# Shaping a minibinder for a DUF59 domain

The target is a DUF59 domain-containing protein from Actinomycetota. Its site is mostly helical, with nonpolar Leu75, Met78, Leu81 and Phe85 alongside polar Gln32, Glu73, Asn74 and Asp77. Loops contribute Tyr34, Pro36 and Lys88.

Target sequence: MAENVTLTTKGSGDSESEDQEIIGIVWSTLSQVYDPELGIDLVSLGLIYDVSKDGDTVNIKMTLTTPGCPASENLPDMAQLSVSFALKDRAKVNLDVVWDPPWDVSMMNPDTAMGLGF

The starting 63-residue minibinder meets this site with two helices: SPEAALAADIAEFRRFIQAVVDRRAREIGPGDPERIRRLREFFGEQFLNIAAFMVREFERKNQ

A model of the two together, with the target as the first chain:
């Protein structure tokens, strides 16, 4: 079971293993950030389209359920902030909000979608 | 102590969030108080949720 804390985990001395650990921390951290409209975390909603690491930079692509919604305007900042805090100086964080493909309910974790009646 | 380390992590996270909130509030400016209110409410609620999770995970690991 993945850790749901923003604290760092012990890394190995292997560069590829360090990258995998960092990516794991990013996913775990994003699963603790909640969409204010639905009260569901970003990962279960399917709002995180991609997490990758290139050199010392983690690249995150995410979207929002409704473009231009005032309730969600701060969600990308919170996601980036949380990941930056969890990673400290282990990696730089670049987060892009993308709109293609547009999000829809089929992108949710199936168990989460069923709980909402979708 | 482990409890002191947890408290320090939560306090550091709070300061990290506050710095972001203060910067965004300055960028928004005083002309849009509703937007500043939403900013503060949102980050405040997210902080409380994550801090509560940090406490629960600390308690689980120390069972």
């Amino acid at each position: 079971m993945a850790e749901n804390v923003t604290l760092t985990t012990k890394g190995s001395g292997d560069s590829e293993s360090e990258d995998q650990e960092i990516i794991g921390i990013v996913w775990s951290t994003l699963s603790q950030v909640y969409d204010p409209e639905l009260g569901i975390d970003l990962v279960s909603l399917g709002l995180i389209y991609d997490v990758s690491k290139d050199g010392d930079t983690v690249n995150i692509k995410m979207t929002l359920t409704t473009p231009g919604c005032p309730a969600s305007e701060n969600l990308p900042d919170m996601a980036q902030l949380s990941v930056s805090f969890a990673l400290k100086d282990r990696a730089k964080v670049n987060l892009d909000v993308v709109w293609d493909p547009p999000w829809d309910v089929s992108m949710m974790n199936p168990d989460t979608a069923m709980g909402l009646g979708f | 102590s482990p409890e002191a380390a947890l408290a320090a992590d939560i306090a550091e996270f709070r300061r990290f969030i506050q710095a972001v909130v203060d910067r965004r509030a300055r960028e928004i400016g005083p002309g849009d108080p509703e937007r500043i209110r939403r900013l503060r409410e949102f980050f405040g609620e997210q902080f409380l949720n994550i801090a509560a999770f940090m406490v629960r995970e600390f308690e689980r690991k120390n069972q």

All structures and outcomes here are computed, so they are plausible but untested by experiment. Each candidate carries substitutions in the parent, the best binder design up to that point.

## Candidate 1

Are isoleucine in place of Leu39, threonine in place of Phe42 and phenylalanine in place of Glu57 tolerated without loss of affinity?

Prediction: No, much affinity is lost, and no reliable binding pose emerges. In the parent, Phe42 rests against target Pro36, Asn74, Leu75 and Met78, while the other two residues make little contact. Losing that ring is the likeliest cause.

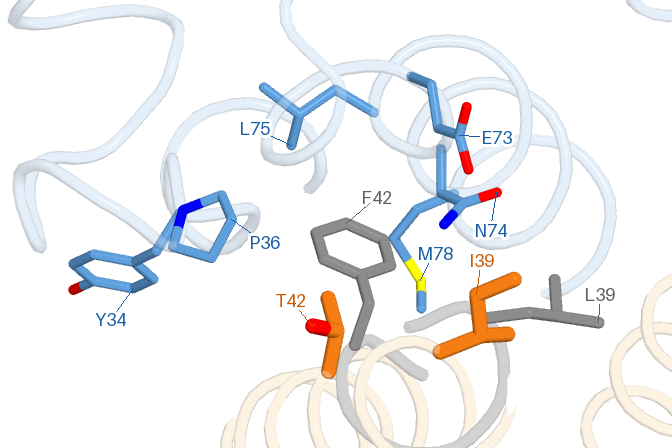
Threonine at 42 and isoleucine at 39 near target Pro36, Asn74 and Met78, with old side chains gray, new ones orange and target residues blue. Throughout, dashed lines are the polar contacts of just the one model drawn; the description keeps to bonds found in a majority of the models.

## Candidate 2

What follows for binding from glutamine in place of Arg24 and tyrosine in place of Phe53?

Prediction: Little. The parent stays. On the first helix, a hydrogen bond replaces the salt bridge to target Asp77, suggesting that the charge is dispensable. On the second, tyrosine lies against target Gln32 as phenylalanine does.

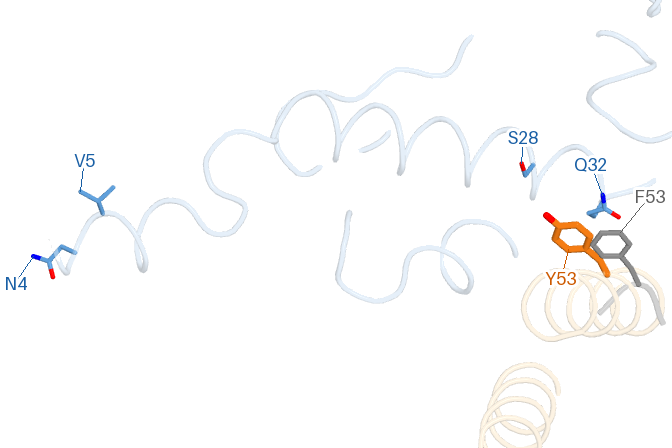
Tyrosine in place of Phe53, with target Ser28 and Gln32.

## Candidate 3

What do lysine in place of Arg23 and tyrosine in place of Phe43 do to affinity?

Prediction: They raise it, and this candidate becomes the parent. Position 23 has no lasting target contact either way. Tyr43 keeps target Asn74 and Met78 but gives up Asp77 and Leu81. Meanwhile, binder Ile17 reaches target Met78 and binder Arg56 hydrogen-bonds to target Gln32, so the gain may be indirect.

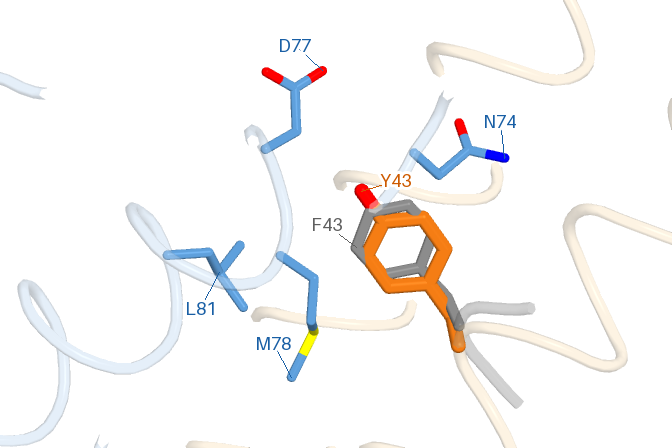
Tyrosine in place of Phe43, with target Asn74, Asp77, Met78 and Leu81.

## Candidate 4

How does predicted affinity change with methionine in place of Phe42 and isoleucine in place of Gln46?

Prediction: It falls steeply, leaving no trustworthy pose. The parent's Gln46 touches target Met78 and hydrogen-bonds to the backbone of target Tyr34, a bond isoleucine's side chain cannot make. Flexible methionine also lacks Phe42's flat face. Either loss could be responsible.

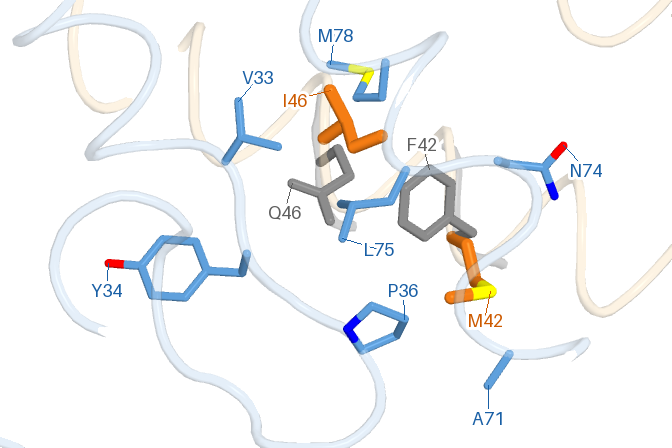
Methionine at 42 and isoleucine at 46, laid onto the parent's pose near target Tyr34, Pro36 and Met78.

## Candidate 5

Would methionine in place of Ile17, isoleucine in place of Val20 and methionine in place of Tyr43 give a stronger or weaker binder?

Prediction: Much weaker. Positions 17 and 20 keep their partners, target Leu81 for both and Met78 for 17. Met43 holds target Met78 but loses Asn74, a modest change that does not fully explain the drop.

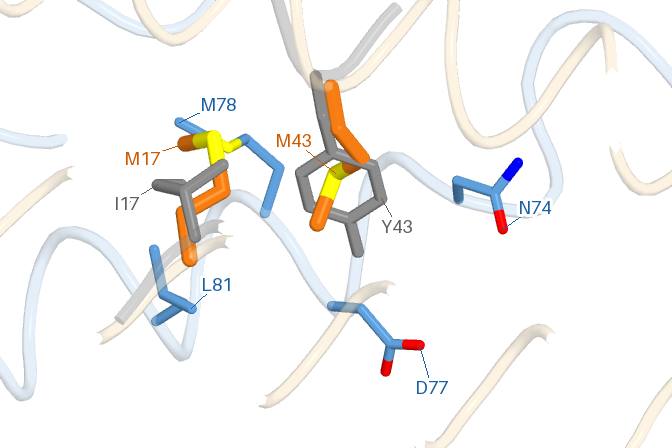
Methionines at 17 and 43, with target Asn74, Met78 and Leu81.

## Candidate 6

Are alanine in place of Phe13 and lysine in place of Arg24 tolerated?

Prediction: No, affinity drops sharply. Lys24 forms a salt bridge with target Asp77, which this parent lacks. However, Ala13 keeps only target Phe85 and loses Leu81, while binder Ile17 and Ile50 leave target Met78 and Gln32, respectively. Alanine is probably too small for this nonpolar patch.

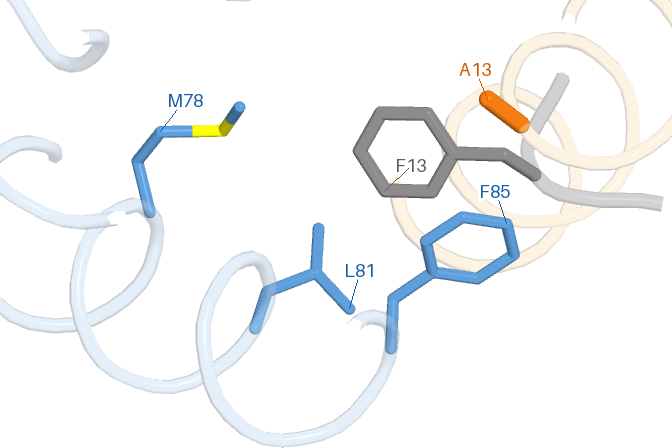
Alanine in place of Phe13, with target Met78, Leu81 and Phe85.

## Candidate 7

What is the binding consequence of valine in place of Phe42 and histidine in place of Asn49?

Prediction: Decline, and a large one. His49 preserves the contact with target Tyr34, but Val42 holds none of phenylalanine's partners. The short, branched side chain apparently cannot reach the surface between target Pro36 and Met78.

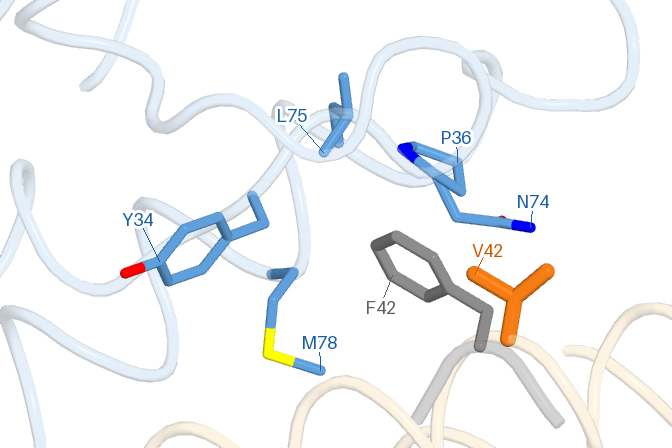
Valine in place of Phe42, with target Pro36, Asn74, Leu75 and Met78.

## Candidate 8

What do tryptophan in place of Gln46 and isoleucine in place of Asn49 do to affinity?

Prediction: They lower it greatly, and the pose becomes uncertain. Both original amides meet target Tyr34, Gln46 through its backbone hydrogen bond. Bulkier, more hydrophobic side chains may suit this loop poorly.

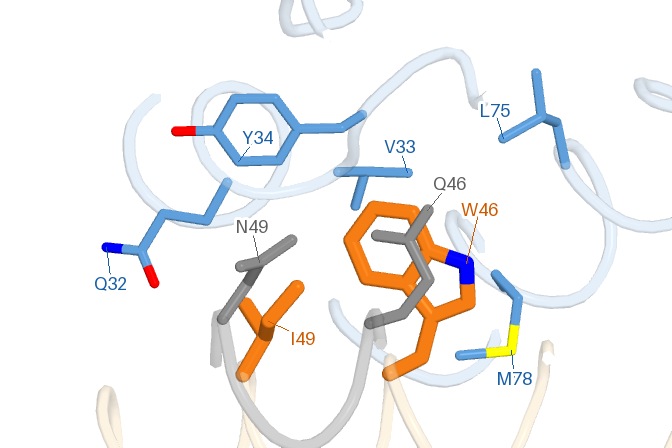
Tryptophan at 46 and isoleucine at 49, with target Val33, Tyr34 and Met78.

## Candidate 9

How does predicted affinity respond to alanine in place of Ile17 and methionine in place of Ile50?

Prediction: It holds about steady, and the parent is retained. Ala17 loses target Met78 and only grazes Leu81. Met50 trades firm contact with target Gln32 for light touches on Thr29, Gln32 and Ser82. Binder Val20 and Tyr43 also shed contacts, so this packing seems to have some slack.

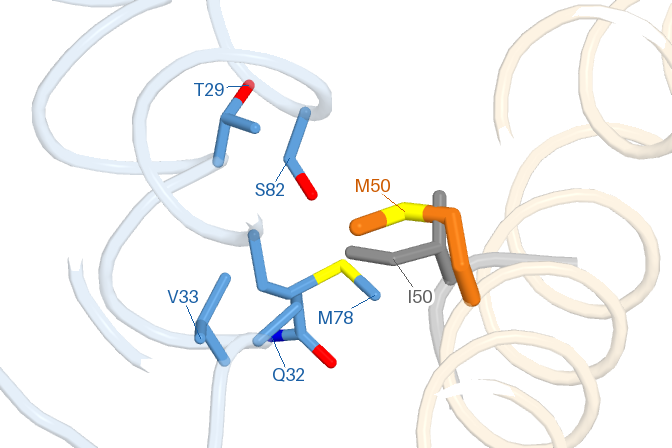
Methionine in place of Ile50, with target Thr29, Gln32 and Ser82.

## Candidate 10

Is the binder stronger or weaker with aspartate in place of Glu12, valine in place of Leu39 and tryptophan in place of Tyr43?

Prediction: Far weaker. Asp12 still meets target Phe85, and Val39 loses a marginal touch on target Asn74. Trp43 adds target Asp77, but binder Ile17 and Val20 both leave target Leu81. The larger ring may push the first helix away.

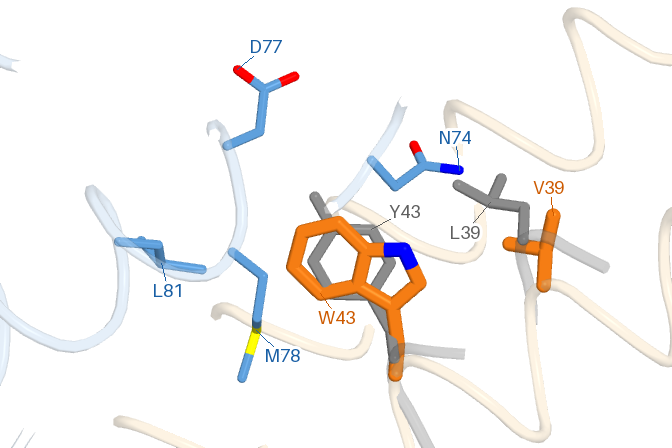
Tryptophan at 43 and valine at 39, with target Asn74, Asp77, Met78 and Leu81.

## Candidate 11

Does affinity survive asparagine in place of Phe42, threonine in place of Ile50 and glutamine in place of Phe53?

Prediction: No, the loss is large. Asn42 hydrogen-bonds to target Asn74 and touches Met78 but abandons Pro36 and Leu75. Thr50 leaves target Gln32, Gln53 leaves target Ser28, and binder Gln46 switches its hydrogen bond from target Tyr34 to Ser82. The new polar contacts seem poor compensation for lost packing.

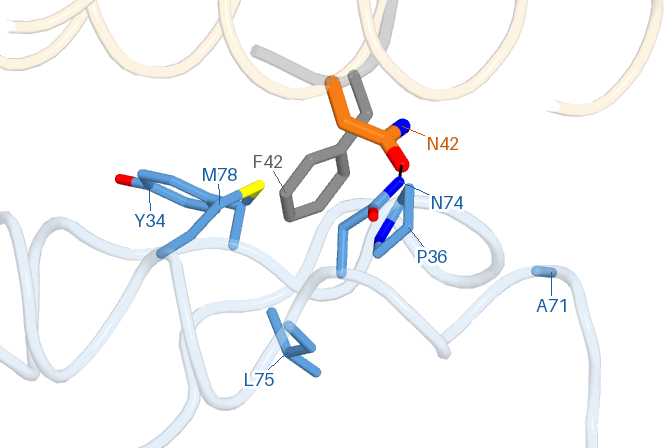
Asparagine in place of Phe42, with target Pro36, Asn74, Leu75 and Met78.

## Candidate 12

Which word describes binding with glutamate in place of Asp9, leucine in place of Phe16 and phenylalanine in place of Tyr43?

Prediction: Improvement. All three carry forward. Glutamate, one carbon longer, turns faint contacts into packing against target Phe85 and a salt bridge with target Lys88, a plausible source of the gain. Leu16 keeps target Phe85 but releases Leu81, and binder Phe13 gains target Met78. The restored Phe43 keeps tyrosine's partners, so the hydroxyl appears unnecessary.

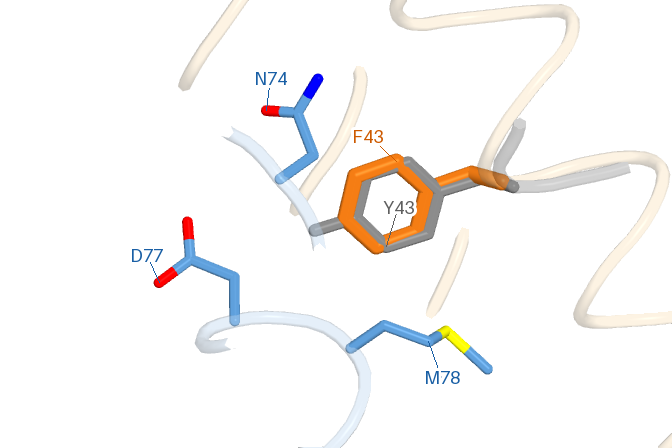
Phenylalanine in place of Tyr43, with target Asn74, Asp77 and Met78.

## Candidate 13

What happens to affinity with methionine in place of Leu39 and tyrosine in place of Phe53?

Prediction: It rises, making this the parent. The longer, unbranched Met39 settles against target Asn74, which leucine only brushes. Tyr53 keeps the contact with target Gln32. Since candidate 2 includes that tyrosine without benefit, methionine is the likelier contributor, though it is never tested alone.

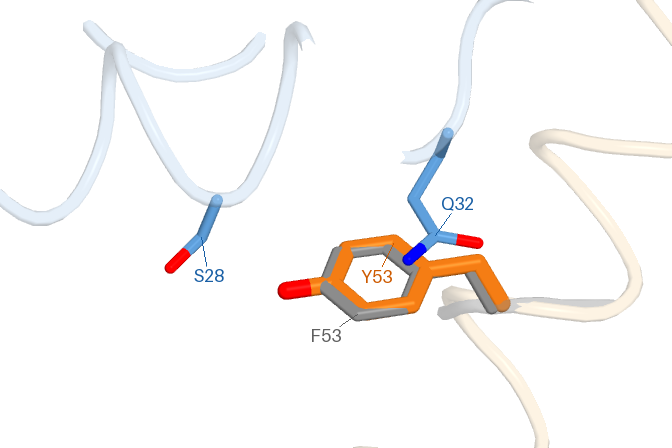
Tyrosine in place of Phe53, with target Ser28 and Gln32.

## Candidate 14

What change in predicted affinity comes from methionine in place of Phe13, leucine in place of Gln46 and methionine in place of Phe47?

Prediction: It plunges, and the binder finds no dependable pose. In the parent, Phe13 spans target Met78, Leu81, Ser82 and Phe85, while Phe47 merely skims Met78. Leucine cannot make Gln46's bond to the target Tyr34 backbone, which may matter most.

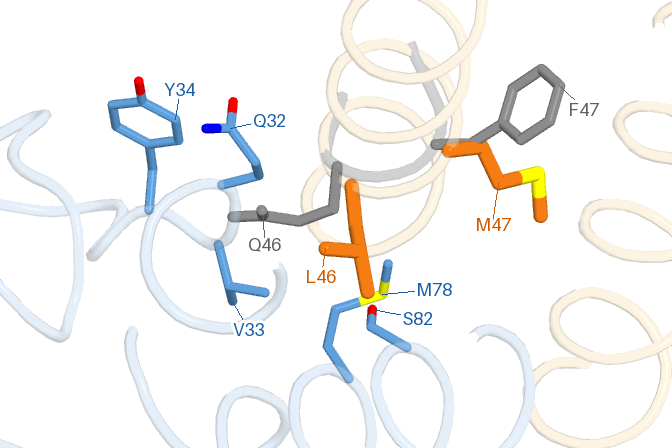
Leucine at 46 and methionine at 47, laid onto the parent's pose near target Tyr34 and Met78.

## Candidate 15

Would tyrosine in place of Arg24 and tryptophan in place of Phe42 strengthen or weaken binding?

Prediction: They weaken it greatly. Tyr24 replaces the salt bridge to target Asp77 with a hydrogen bond and leans on target Asn74, which binder Met39 loses. Trp42 retains all of phenylalanine's partners. Crowding around target Asn74 is possible, but the contacts leave the cause unclear.

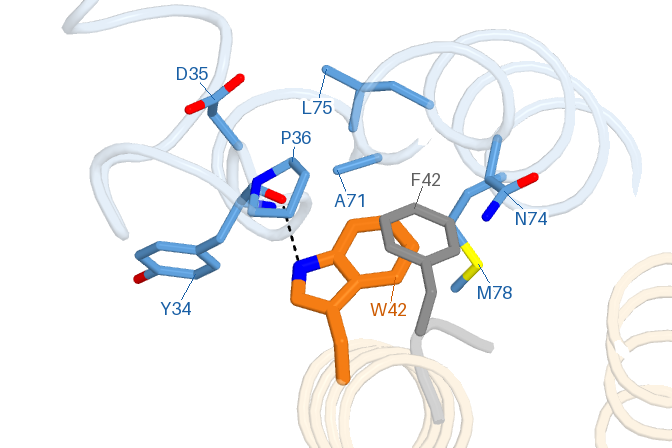
Tryptophan in place of Phe42, with target Pro36, Asn74, Leu75 and Met78.

## Candidate 16

Are leucine in place of Phe13 and isoleucine in place of Leu16 tolerated?

Prediction: Yes, with affinity about unchanged, and the parent stays. Both residues touch target Phe85, although position 13 loses target Met78, Leu81 and Ser82. A sizeable hydrophobic side chain can evidently suffice here without a ring.

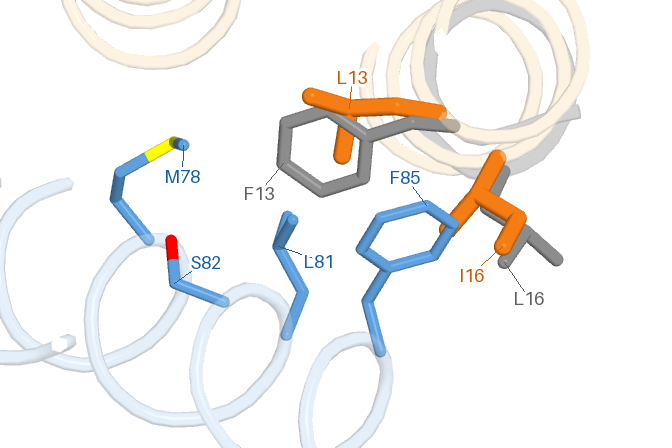
Leucine at 13 and isoleucine at 16, with target Met78, Leu81 and Phe85.

## Candidate 17

How does binding fare with lysine in place of Arg24 and leucine in place of Phe42?

Prediction: Worse. Lys24 keeps the salt bridge to target Asp77 and adds a hydrogen bond to Asn74. Leu42 holds target Pro36, Asn74 and Leu75 but misses Met78, and binder Phe13 loses target Met78 and Leu81. Leucine seems only a partial stand-in for the ring.

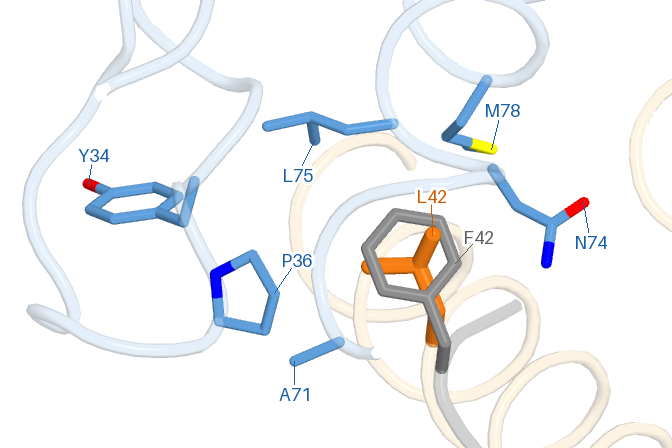
Leucine in place of Phe42, with target Pro36, Asn74, Leu75 and Met78.

## What does this target want from a binder?

The best design is candidate 13, predicted to be far better than the start, with a confidently modelled interface. It carries the substitutions Glu9, Leu16, Lys23, Met39 and Tyr53.

Final sequence: SPEAALAAEIAEFRRLIQAVVDKRAREIGPGDPERIRRMREFFGEQFLNIAAYMVREFERKNQ

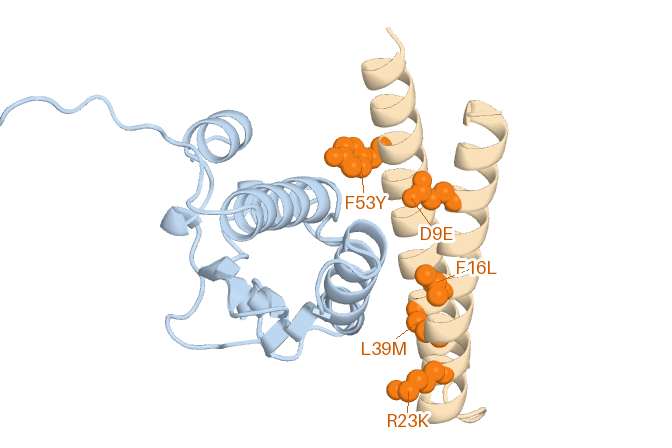
The final complex, with the target pale blue, the binder pale orange and side chains that differ from the start as orange spheres.

On the second helix, the predictions favor phenylalanine at 42, against target Pro36, Asn74, Leu75 and Met78, and glutamine at 46, bonded to the target Tyr34 backbone. Every candidate replacing either fares worse, though always with other substitutions present. Phenylalanine or tyrosine suits positions 43 and 53, and methionine at 39 reaches target Asn74.

On the first helix, they favor sizeable hydrophobic residues at 13 and 16 against target Phe85, and glutamate at 9 to reach target Lys88. The salt bridge from binder Arg24 to target Asp77 looks optional.

The predictions argue against smaller, polar or bulkier residues at 42, hydrophobic replacements at 46, methionine or tryptophan at 43, and alanine at 13.